# Mutating an antibody Fv against a cyanobacterial DUF2007 protein

The target is a DUF2007 domain-containing protein from Cyanobacteriota, or possibly one domain of it. The site centres on a helical stretch near the C-terminal end of the sequence.

Target sequence: METKEKIEFAGLPLAVYREIAAHLRQVEGVEVDLIPQSSPQFDYNQSQIGGLWMSWTLNASSKSRQRVKQILAYYQAKLL

Starting Fv: VH: QVQLVQSGAEVKKPGASVKVSCKASGYTYTKDFTNWVRQATGQGLEWMGWMDFNEGFTGYAQKFQGRVTMTRNTSISTAYMELSSLRSEDTAVYYCARFIIIRRGGGSTSVEVWGQGTTVTVSS VL: QSVLTQPPSVSAAPGQKVTISCSGSSSNIGSEPIYWYQQLPGTAPKLLIFSNNKRPSGIPDRFSGSKSGTSATLGITGLQTGDEADYYCGTQLLKPTLSWVFGGGTKLTVL

Computed backbone of the complex, before any changes:
């Protein structure tokens, strides 16, 4: 079991994070959870969520890691 | 300031291989991809593939699958593209490029960097 | 499969406006951001437009981009003789693997 990795893209809408999560979940050995937005001290929201938690299962392969890197690079370039 | 400096021109015979280097200067080791693009005289840009410099993962355009190998030496900040079984149709200028990462929030500087190009001539 | 089609050439006089089209399909232009590149004779390509209509730092605002449906357009106003170059549209695709596709290029002649 690998530790969870937090994935953040500043200022992204929830719909975009859901799209990224959907692509990541299709990769063998990848689990993804959305990080809920919590702001009890500030009632403003540039982003409706705080990011993604991603973790690897024991059956993740080097191809799985390569595909995740492709997905993240794609969105980093597309959304920036 | 990032620059990509490529190796010099090459003349090769059909059936040989060529290995073009692309050295980054001012480059902070990053998770960016190095892309290779070629251009025959009077023709358009043709994307060949990418390599993740940090971990060495690659993805090749279908046309070059089986003939192209992209590698790197992280200790000298250099990427390589090797094309084997050369034909006259492979005569072109070969570019390396770091396609840009543009930060959200406006005002950010977009930095896309291309090497100067390496002319490869394949002739008998 | 995706094909980005550009006119092979366009021309206009100094000071005029010109547009360069890039036609594709729902699988590329219809769903992906479009990039535009300028290639001056004997030089490497240079990014003019990213994300359909945004300019990198240092690109003057007389260069503009737009996208509608499966077609994208580069606009150049106040043409200068130094704008004589080849222009390429391009896009990035995620499937089946991460890749780039370029249009065939348009030669701009400034007369």
């Amino acid at each position: 079991m690998e530790t969870k990795e937090k994935i953040e893209f500043a200022g992204l809408p929830l719909a975009v994070y859901r799209e990224i999560a959907a692509h990541l979940r299709q990769v063998e050995g990848v689990e993804v959870d959305l990080i809920p937005q919590s702001s009890p001290q500030f009632d403003y929201n540039q982003s409706q969520i705080g990011g993604l938690w991603m973790s690897w299962t024991l059956n993740a392969s080097s191809k799985s890691r390569q595909r995740v890197k492709q997905i993240l690079a794609y969105y980093q370039a597309k959304l920036l | 300031q990032v620059q990509l400096v490529q190796s010099g021109a090459e003349v090769k015979k059909p059936g040989a291989s060529v290995k073009v280097s692309c050295k980054a200067s001012g480059y902070t080791y990053t998770k960016d991809f190095t892309n290779w693009v070629r251009q025959a005289t009077g023709q358009g840009l043709e994307w060949m593939g990418w390599m993740d410099f940090n971990e060495g993962f690659t993805g090749y355009a279908q046309k070059f699958q089986g003939r192209v190998t992209m590698t790197r030496n992280t200790s000298i900040s250099t990427a390589y593209m090797e094309l084997s079984s050369l034909r006259s149709e492979d005569t072109a200028v070969y570019y390396c490029a770091r396609f840009i990462i543009i930060r959200r929030g406006g005002g950010s500087t977009s930095v896309e960097v291309w090497g100067q190009g390496t002319t490869v001539t394949v002739s008998s | 499969q995706s094909v980005l089609t550009q006119p092979p050439s366009v021309s206009a006089a100094p000071g005029q406006k010109v547009t360069i089209s890039c036609s594709g399909s729902s699988s590329n232009i219809g769903s992906e951001p479009i990039y535009w590149y300028q290639q001056l004779p004997g030089t490497a390509p240079k990014l003019l437009i990213f994300s359909n209509n945004k300019r990198p730092s240092g690109i003057p605002d007389r260069f503009s981009g737009s996208k509608s449906g499966t077609s994208a357009t580069l606009g150049i106003t106040g043409l200068q003789t130094g704008d004589e170059a080849d222009y390429y549209c391009g896009t990035q695709l995620l499937k089946p693997t991460l890749s780039w596709v370029f249009g065939g290029g348009t030669k701009l002649t400034v007369l």

Numbering runs sequentially along each chain, not by an antibody scheme. All structures and binding effects here are model predictions, and none has been measured.

At the start, heavy-chain CDR-H1 and CDR-H2 gather around target Lys69, while light-chain CDR-L1 and CDR-L3 cover the face bearing target Arg67, Tyr74 and Lys78. This design is the first lead, and a variant replaces the current lead only by ranking above it.

## Round 1

Heavy-chain Asp52 to Trp, heavy-chain Phe57 to Tyr and light-chain Leu94 to Trp are predicted to leave the Fv less able to bind.

Heavy-chain Asp52 forms a salt bridge with target Lys69, and heavy-chain Phe57 lies across target Arg65, Gln66 and Lys69. Light-chain Leu94 nestles among target His23, Arg67, Ile71 and Tyr74. Lost charge pairing or crowding could be responsible, but the variant has no reliable pose to inspect.

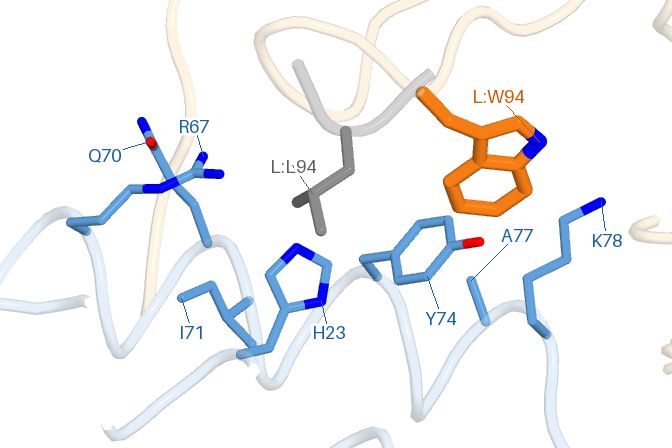
Light-chain Leu94 to Trp, with the old side chain gray, the new one orange and target residues, including His23, Arg67, Ile71 and Tyr74, blue. Each close-up shows one of several predicted models, with close polar atoms joined by dashes; a bond that most other predictions lack is treated as absent in the text.

## Round 2

With heavy-chain Phe57 to Asp, heavy-chain Arg104 to Asp and light-chain Thr97 to Gln, the Fv becomes a weaker binder in the model.

Of the original residues, only heavy-chain Phe57 packs substantially. Heavy-chain Arg104 has no lasting contact, and light-chain Thr97 just grazes target Arg67 and Gln70. I suspect the lost ring, though the mutations are not separated and the variant's placement is uncertain.

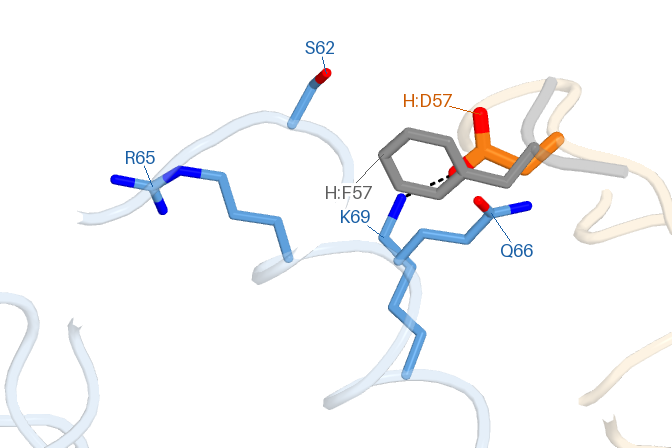
Heavy-chain Phe57 to Asp beside target Arg65, Gln66 and Lys69.

## Round 3

Relative to the current lead, light-chain Tyr35 to Phe makes the predicted interaction weaker.

This CDR-L1 tyrosine only brushes target Ala77 and Lys78, yet without its hydroxyl there is no convincing pose. A polar tip on the ring may matter, but these contacts do not explain why.

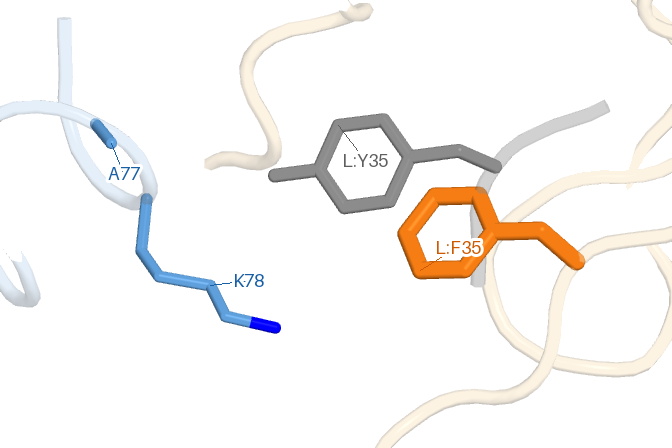
Light-chain Tyr35 to Phe near target Ala77 and Lys78.

## Round 4

For heavy-chain Phe33 to Trp, heavy-chain Ile102 to Trp and light-chain Leu93 to Trp, the computed verdict is detrimental.

Heavy-chain Phe33 rests on target Lys69 and Ala73, heavy-chain Ile102 has no steady partner, and light-chain Leu93 scarcely reaches target Tyr74. Three indoles may be more bulk than these loops accommodate, although there is no dependable structure to confirm it.

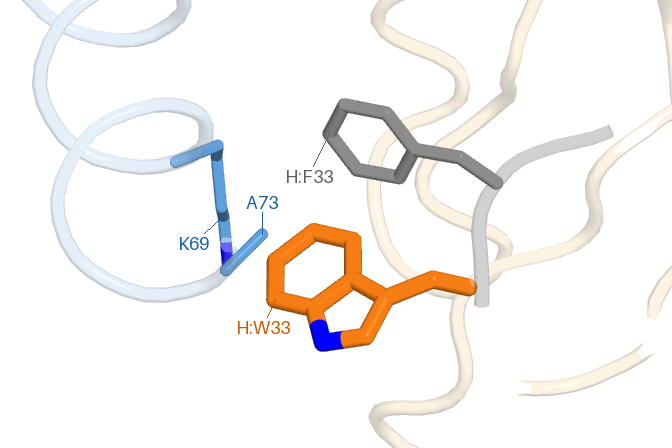
Heavy-chain Phe33 to Trp with target Lys69 and Ala73.

## Round 5

In predicted binding, combining heavy-chain Glu55 to Phe, heavy-chain Ile102 to Met and light-chain Tyr35 to Ser is a step backward.

Heavy-chain Glu55 supplies a second salt bridge to target Lys69, which phenylalanine cannot make. The serine also removes the ring beside target Ala77 and Lys78. Either loss could contribute, and the new contacts are unresolved.

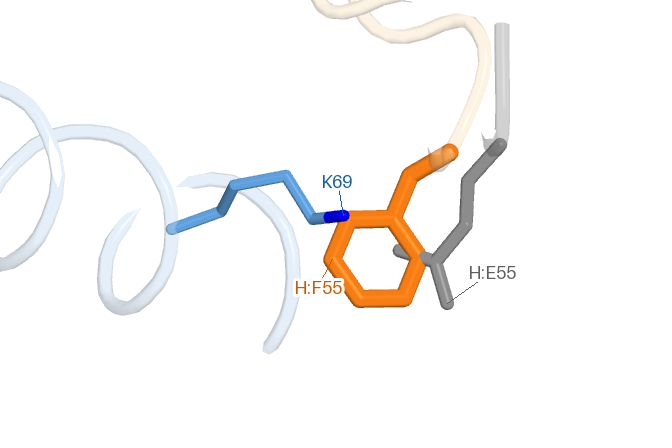
Heavy-chain Glu55 to Phe near target Lys69, with the variant laid onto the lead's pose.

## Round 6

Light-chain Glu32 to Tyr is expected to leave the Fv less able to bind.

This CDR-L1 glutamate packs against target Tyr74, hydrogen-bonds to it and pairs with target Lys78. The variant cannot be placed reliably. Tyrosine can pack and hydrogen-bond too, so the missing negative charge is a likely cause.

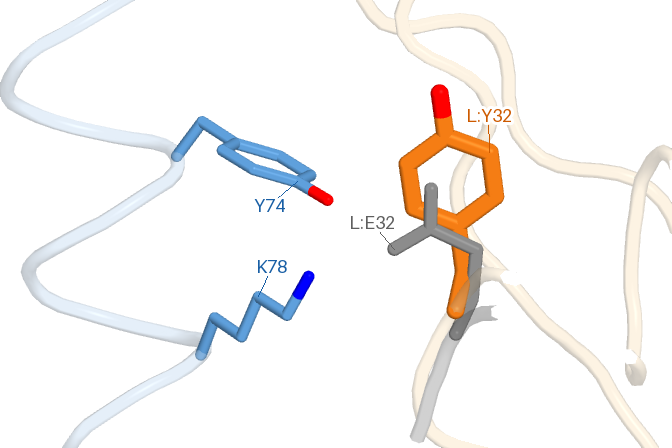
Light-chain Glu32 to Tyr near target Tyr74 and Lys78, superposed on the lead's pose.

## Round 7

Once heavy-chain Ser108 to Leu is introduced, the Fv becomes a tighter binder by prediction.

The serine, in CDR-H3, holds no steady contact, whereas leucine reaches target Glu8 in a loop near the N-terminus. Elsewhere, heavy-chain Phe33 picks up target Leu72, heavy-chain Glu112 meets target Leu80, and light-chain Tyr35 settles on target Ala77. The larger nonpolar side chain seems to provide a foothold that helps seat the whole Fv. This variant becomes the current lead.

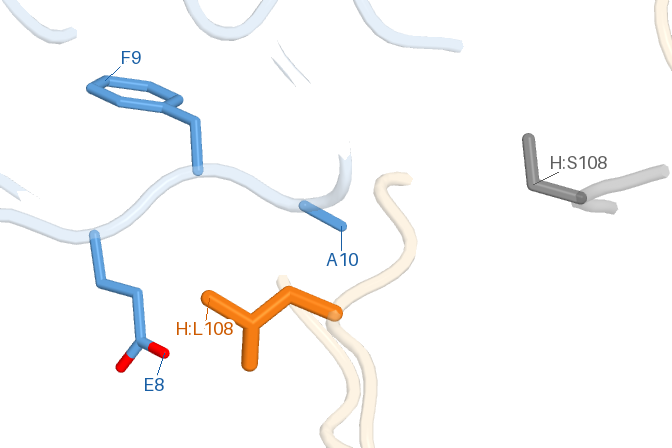
Heavy-chain Ser108 to Leu beside target Glu8, Phe9 and Ala10, with the old binder laid onto the new pose.

## Round 8

Against the new lead, light-chain Leu94 to Glu makes the modelled interaction far weaker.

This CDR-L3 leucine sits among target His23, Arg67, Gln70, Ile71 and Tyr74, with its backbone hydrogen-bonded to that arginine. No trustworthy pose emerges for glutamate. Burying a carboxylate here probably costs more than the nearby positive charge repays.

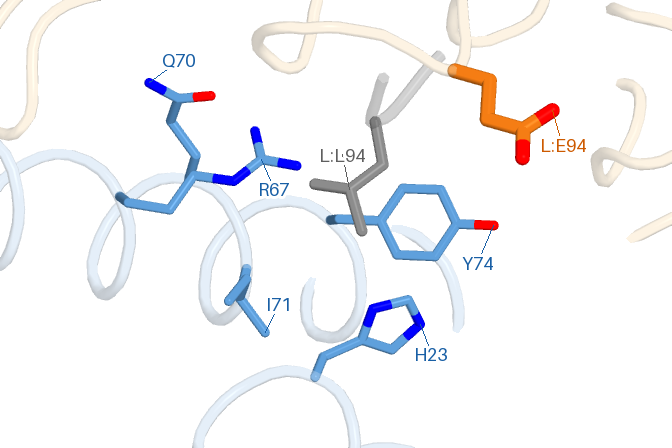
Light-chain Leu94 to Glu among target His23, Arg67, Ile71 and Tyr74, overlaid on the lead's pose.

## Round 9

For light-chain Leu94 to Tyr, the predicted verdict is strongly detrimental.

The same leucine packing is given up, again without a credible replacement pose. Taken with glutamate, and more tentatively with the tryptophan of round 1, this suggests a pocket suited to a moderately sized aliphatic side chain.

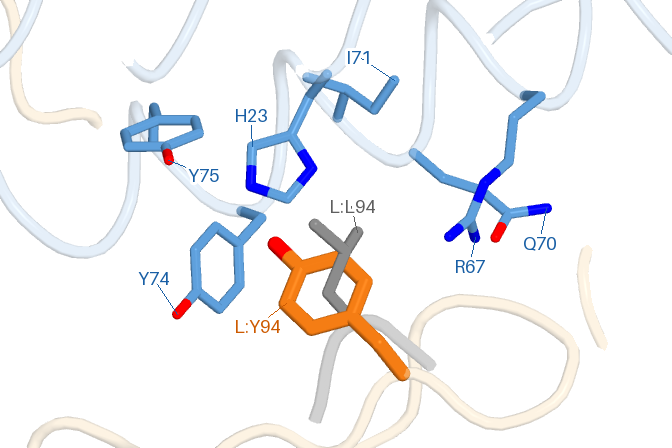
Light-chain Leu94 to Tyr among target His23, Arg67, Ile71 and Tyr74, placed on the lead's pose.

## Round 10

Heavy-chain Asp52 to Gln, light-chain Phe50 to Trp and light-chain Thr97 to Trp together are a large step backward in computed binding.

In the current lead, heavy-chain Asp52 lies against target Lys69, and light-chain Phe50, a framework residue, against target Lys78 and Leu80. Light-chain Thr97 now hydrogen-bonds to target Gln70. Removing an acid and enlarging two contacting side chains could disturb all three spots, but the variant's geometry is too uncertain to tell.

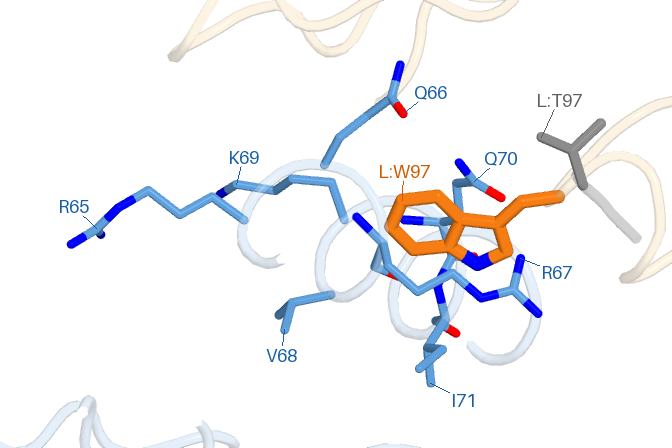
Light-chain Thr97 to Trp near target Gln66, Arg67 and Gln70, superposed on the lead's pose.

## Round 11

Heavy-chain Lys31 to Arg, light-chain Phe50 to Ala and light-chain Gln92 to Tyr are predicted to leave the Fv far better able to bind.

The CDR-H1 lysine only skims target Glu5 and Gln76. Arginine, with more hydrogen-bond donors, bonds to the backbone of target Glu8, lies against target Phe9, and holds target Gln76 through both side chain and backbone. It thus bridges loop and helix. Light-chain Tyr92 keeps the glutamine's contact with target Tyr74 and extends to target Ala77, while light-chain Ala50 gives up most of the phenylalanine's packing.

Heavy-chain Leu108 also gains target Ala10. Against that, light-chain Tyr35 loses target Ala77, heavy-chain Ser110 loses target Leu80, and heavy-chain Glu55 approaches the like-charged target Glu5. The arginine bridge is an attractive explanation, but no mutation is isolated. All three carry forward.

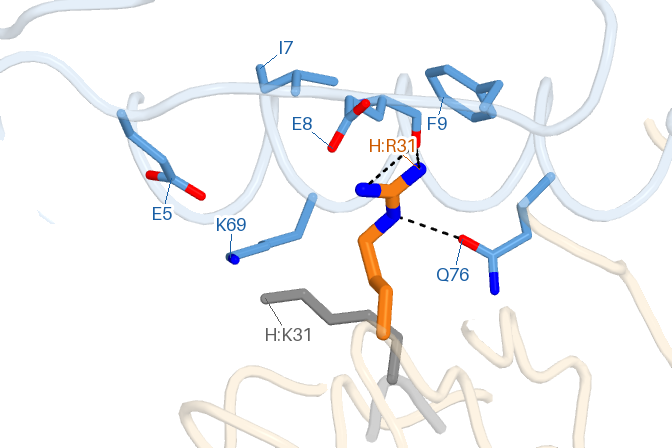
Heavy-chain Lys31 to Arg with target Glu5, Glu8, Phe9 and Gln76.

## Round 12

With heavy-chain Phe57 to Ile, heavy-chain Leu108 to Ser and light-chain Lys95 to Ile, the Fv is modelled as a weaker binder.

Heavy-chain Ile57 keeps target Gln66 and Lys69 but misses target Arg65. Heavy-chain Ser108 keeps target Ala10 but loses target Glu8, and light-chain position 95 stays marginal. Heavy-chain Arg31 also loses its backbone bond to target Gln76, though light-chain Tyr35 gains a bond to the backbone of target Ala77. Round 7 makes the loss of leucine the natural suspect.

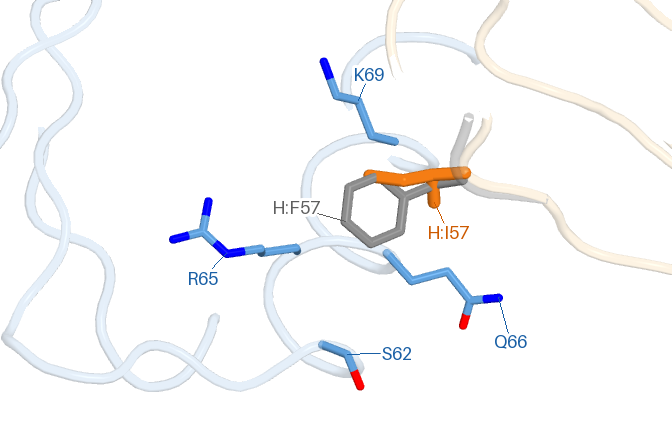
Heavy-chain Phe57 to Ile beside target Arg65, Gln66 and Lys69.

## Round 13

Relative to the current lead, heavy-chain Thr58 to Tyr, heavy-chain Ser110 to Leu and light-chain Lys54 to Met make the predicted interaction neither clearly stronger nor weaker.

Heavy-chain position 58 bonds to target Gln66 through its backbone, which tyrosine preserves. Heavy-chain Leu110 adds target Gln76 and Leu80 to the serine's contact with target Leu79, while light-chain Met54 drops the lysine's contact with target Leu80. Gain and loss may cancel, and the lead stands.

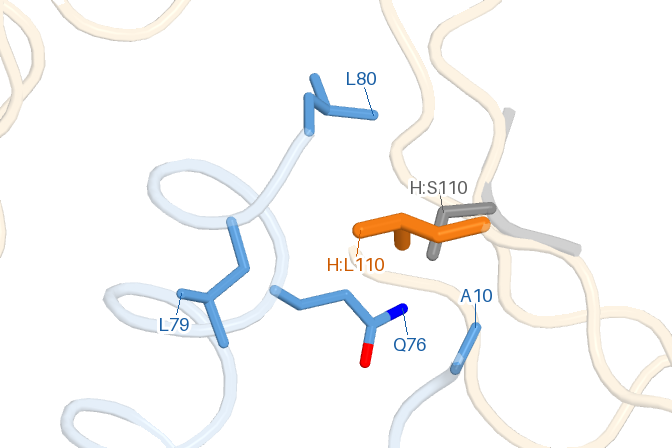
Heavy-chain Ser110 to Leu with target Gln76, Leu79 and Leu80.

## Round 14

For heavy-chain Asp52 to Glu, heavy-chain Phe57 to Ile and heavy-chain Phe99 to Lys, the computed verdict is beneficial.

Heavy-chain Glu52 still touches target Lys69 but lacks the aspartate's salt bridge, and heavy-chain Glu55 stops packing on that lysine while remaining paired with it. Heavy-chain Ile57 again misses target Arg65. Heavy-chain Lys99, like the phenylalanine, rests on target Ala77 and bonds through its backbone to target Gln76. These contacts do not explain the gain. All three mutations enter the current lead.

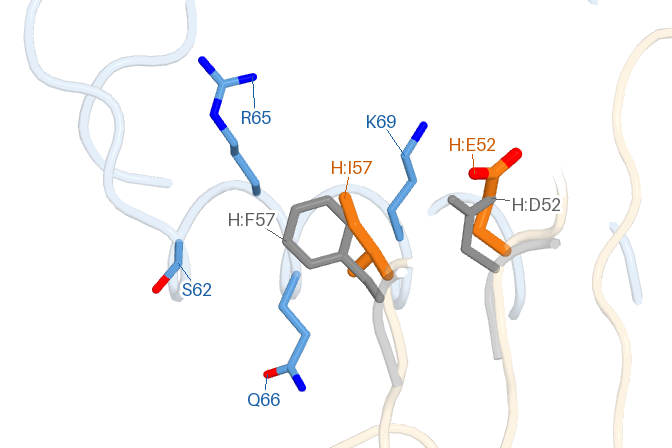
Heavy-chain Phe57 to Ile and heavy-chain Asp52 to Glu near target Arg65, Gln66 and Lys69.

## Round 15

In predicted binding, heavy-chain Phe33 to His, heavy-chain Ile101 to Ser and light-chain Tyr35 to Thr are a large step backward.

Heavy-chain Phe33 spans target Lys69, Leu72, Ala73 and Gln76, and histidine retains only the alanine. Heavy-chain Ser101 exchanges packing on target Phe9 and Gln76 for a hydrogen bond to the glutamine. Light-chain Thr35 loses the tyrosine's hold on target Lys78. Heavy-chain Arg31 also gives up its bridging hydrogen bonds and pairs with target Glu5, while heavy-chain Ile57 gains target Arg65. The smaller, polar side chains probably leave the centre of the interface underpacked.

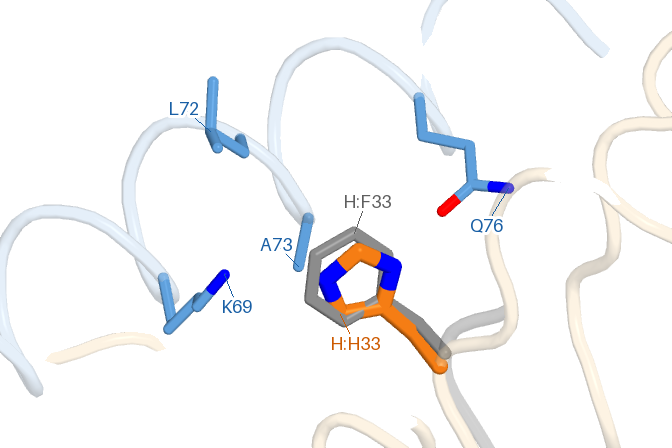
Heavy-chain Phe33 to His with target Lys69, Leu72, Ala73 and Gln76.

## The resulting design

The best design is the round 14 variant, predicted to bind far better than the start and modelled with a confident interface. Its heavy-chain mutations are Lys31 to Arg, Asp52 to Glu, Phe57 to Ile, Phe99 to Lys and Ser108 to Leu. Its light-chain mutations are Phe50 to Ala and Gln92 to Tyr.

Final Fv: VH: QVQLVQSGAEVKKPGASVKVSCKASGYTYTRDFTNWVRQATGQGLEWMGWMEFNEGITGYAQKFQGRVTMTRNTSISTAYMELSSLRSEDTAVYYCARKIIIRRGGGLTSVEVWGQGTTVTVSS VL: QSVLTQPPSVSAAPGQKVTISCSGSSSNIGSEPIYWYQQLPGTAPKLLIASNNKRPSGIPDRFSGSKSGTSATLGITGLQTGDEADYYCGTYLLKPTLSWVFGGGTKLTVL

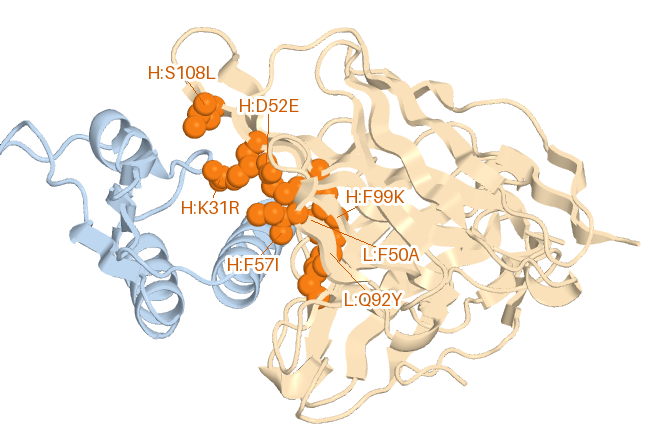
The final complex, with the target pale blue, the binder pale orange and side chains that differ from the start as orange spheres.

## What this target wants

The predictions favor a binder that holds both the target's C-terminal helix and its Glu8 to Ala10 loop. Leucine at heavy-chain 108 covers the loop and is the only gain shown by a single mutation. Heavy-chain Arg31 and Ile101 link the loop to target Gln76, while heavy-chain Phe33 and light-chain Tyr92 lay rings on the helix, though the evidence for these comes from combined mutations.

Single mutations support keeping light-chain Leu94 in the pocket by target Ile71 and Tyr74, acidic light-chain Glu32 opposite target Lys78, and light-chain Tyr35 with its hydroxyl. The favored designs also keep acids at heavy-chain 52 and 55 beside target Lys69. There appears to be more freedom at heavy-chain 58, which binds through its backbone, and at heavy-chain 57, where leads carry either phenylalanine or isoleucine.

The predictions argue against an acid or a large ring at light-chain 94, against removing the acids facing the target's lysines, and against trading central packing for small polar groups. Bulk alone is no remedy, since every variant that adds tryptophan ranks below its lead.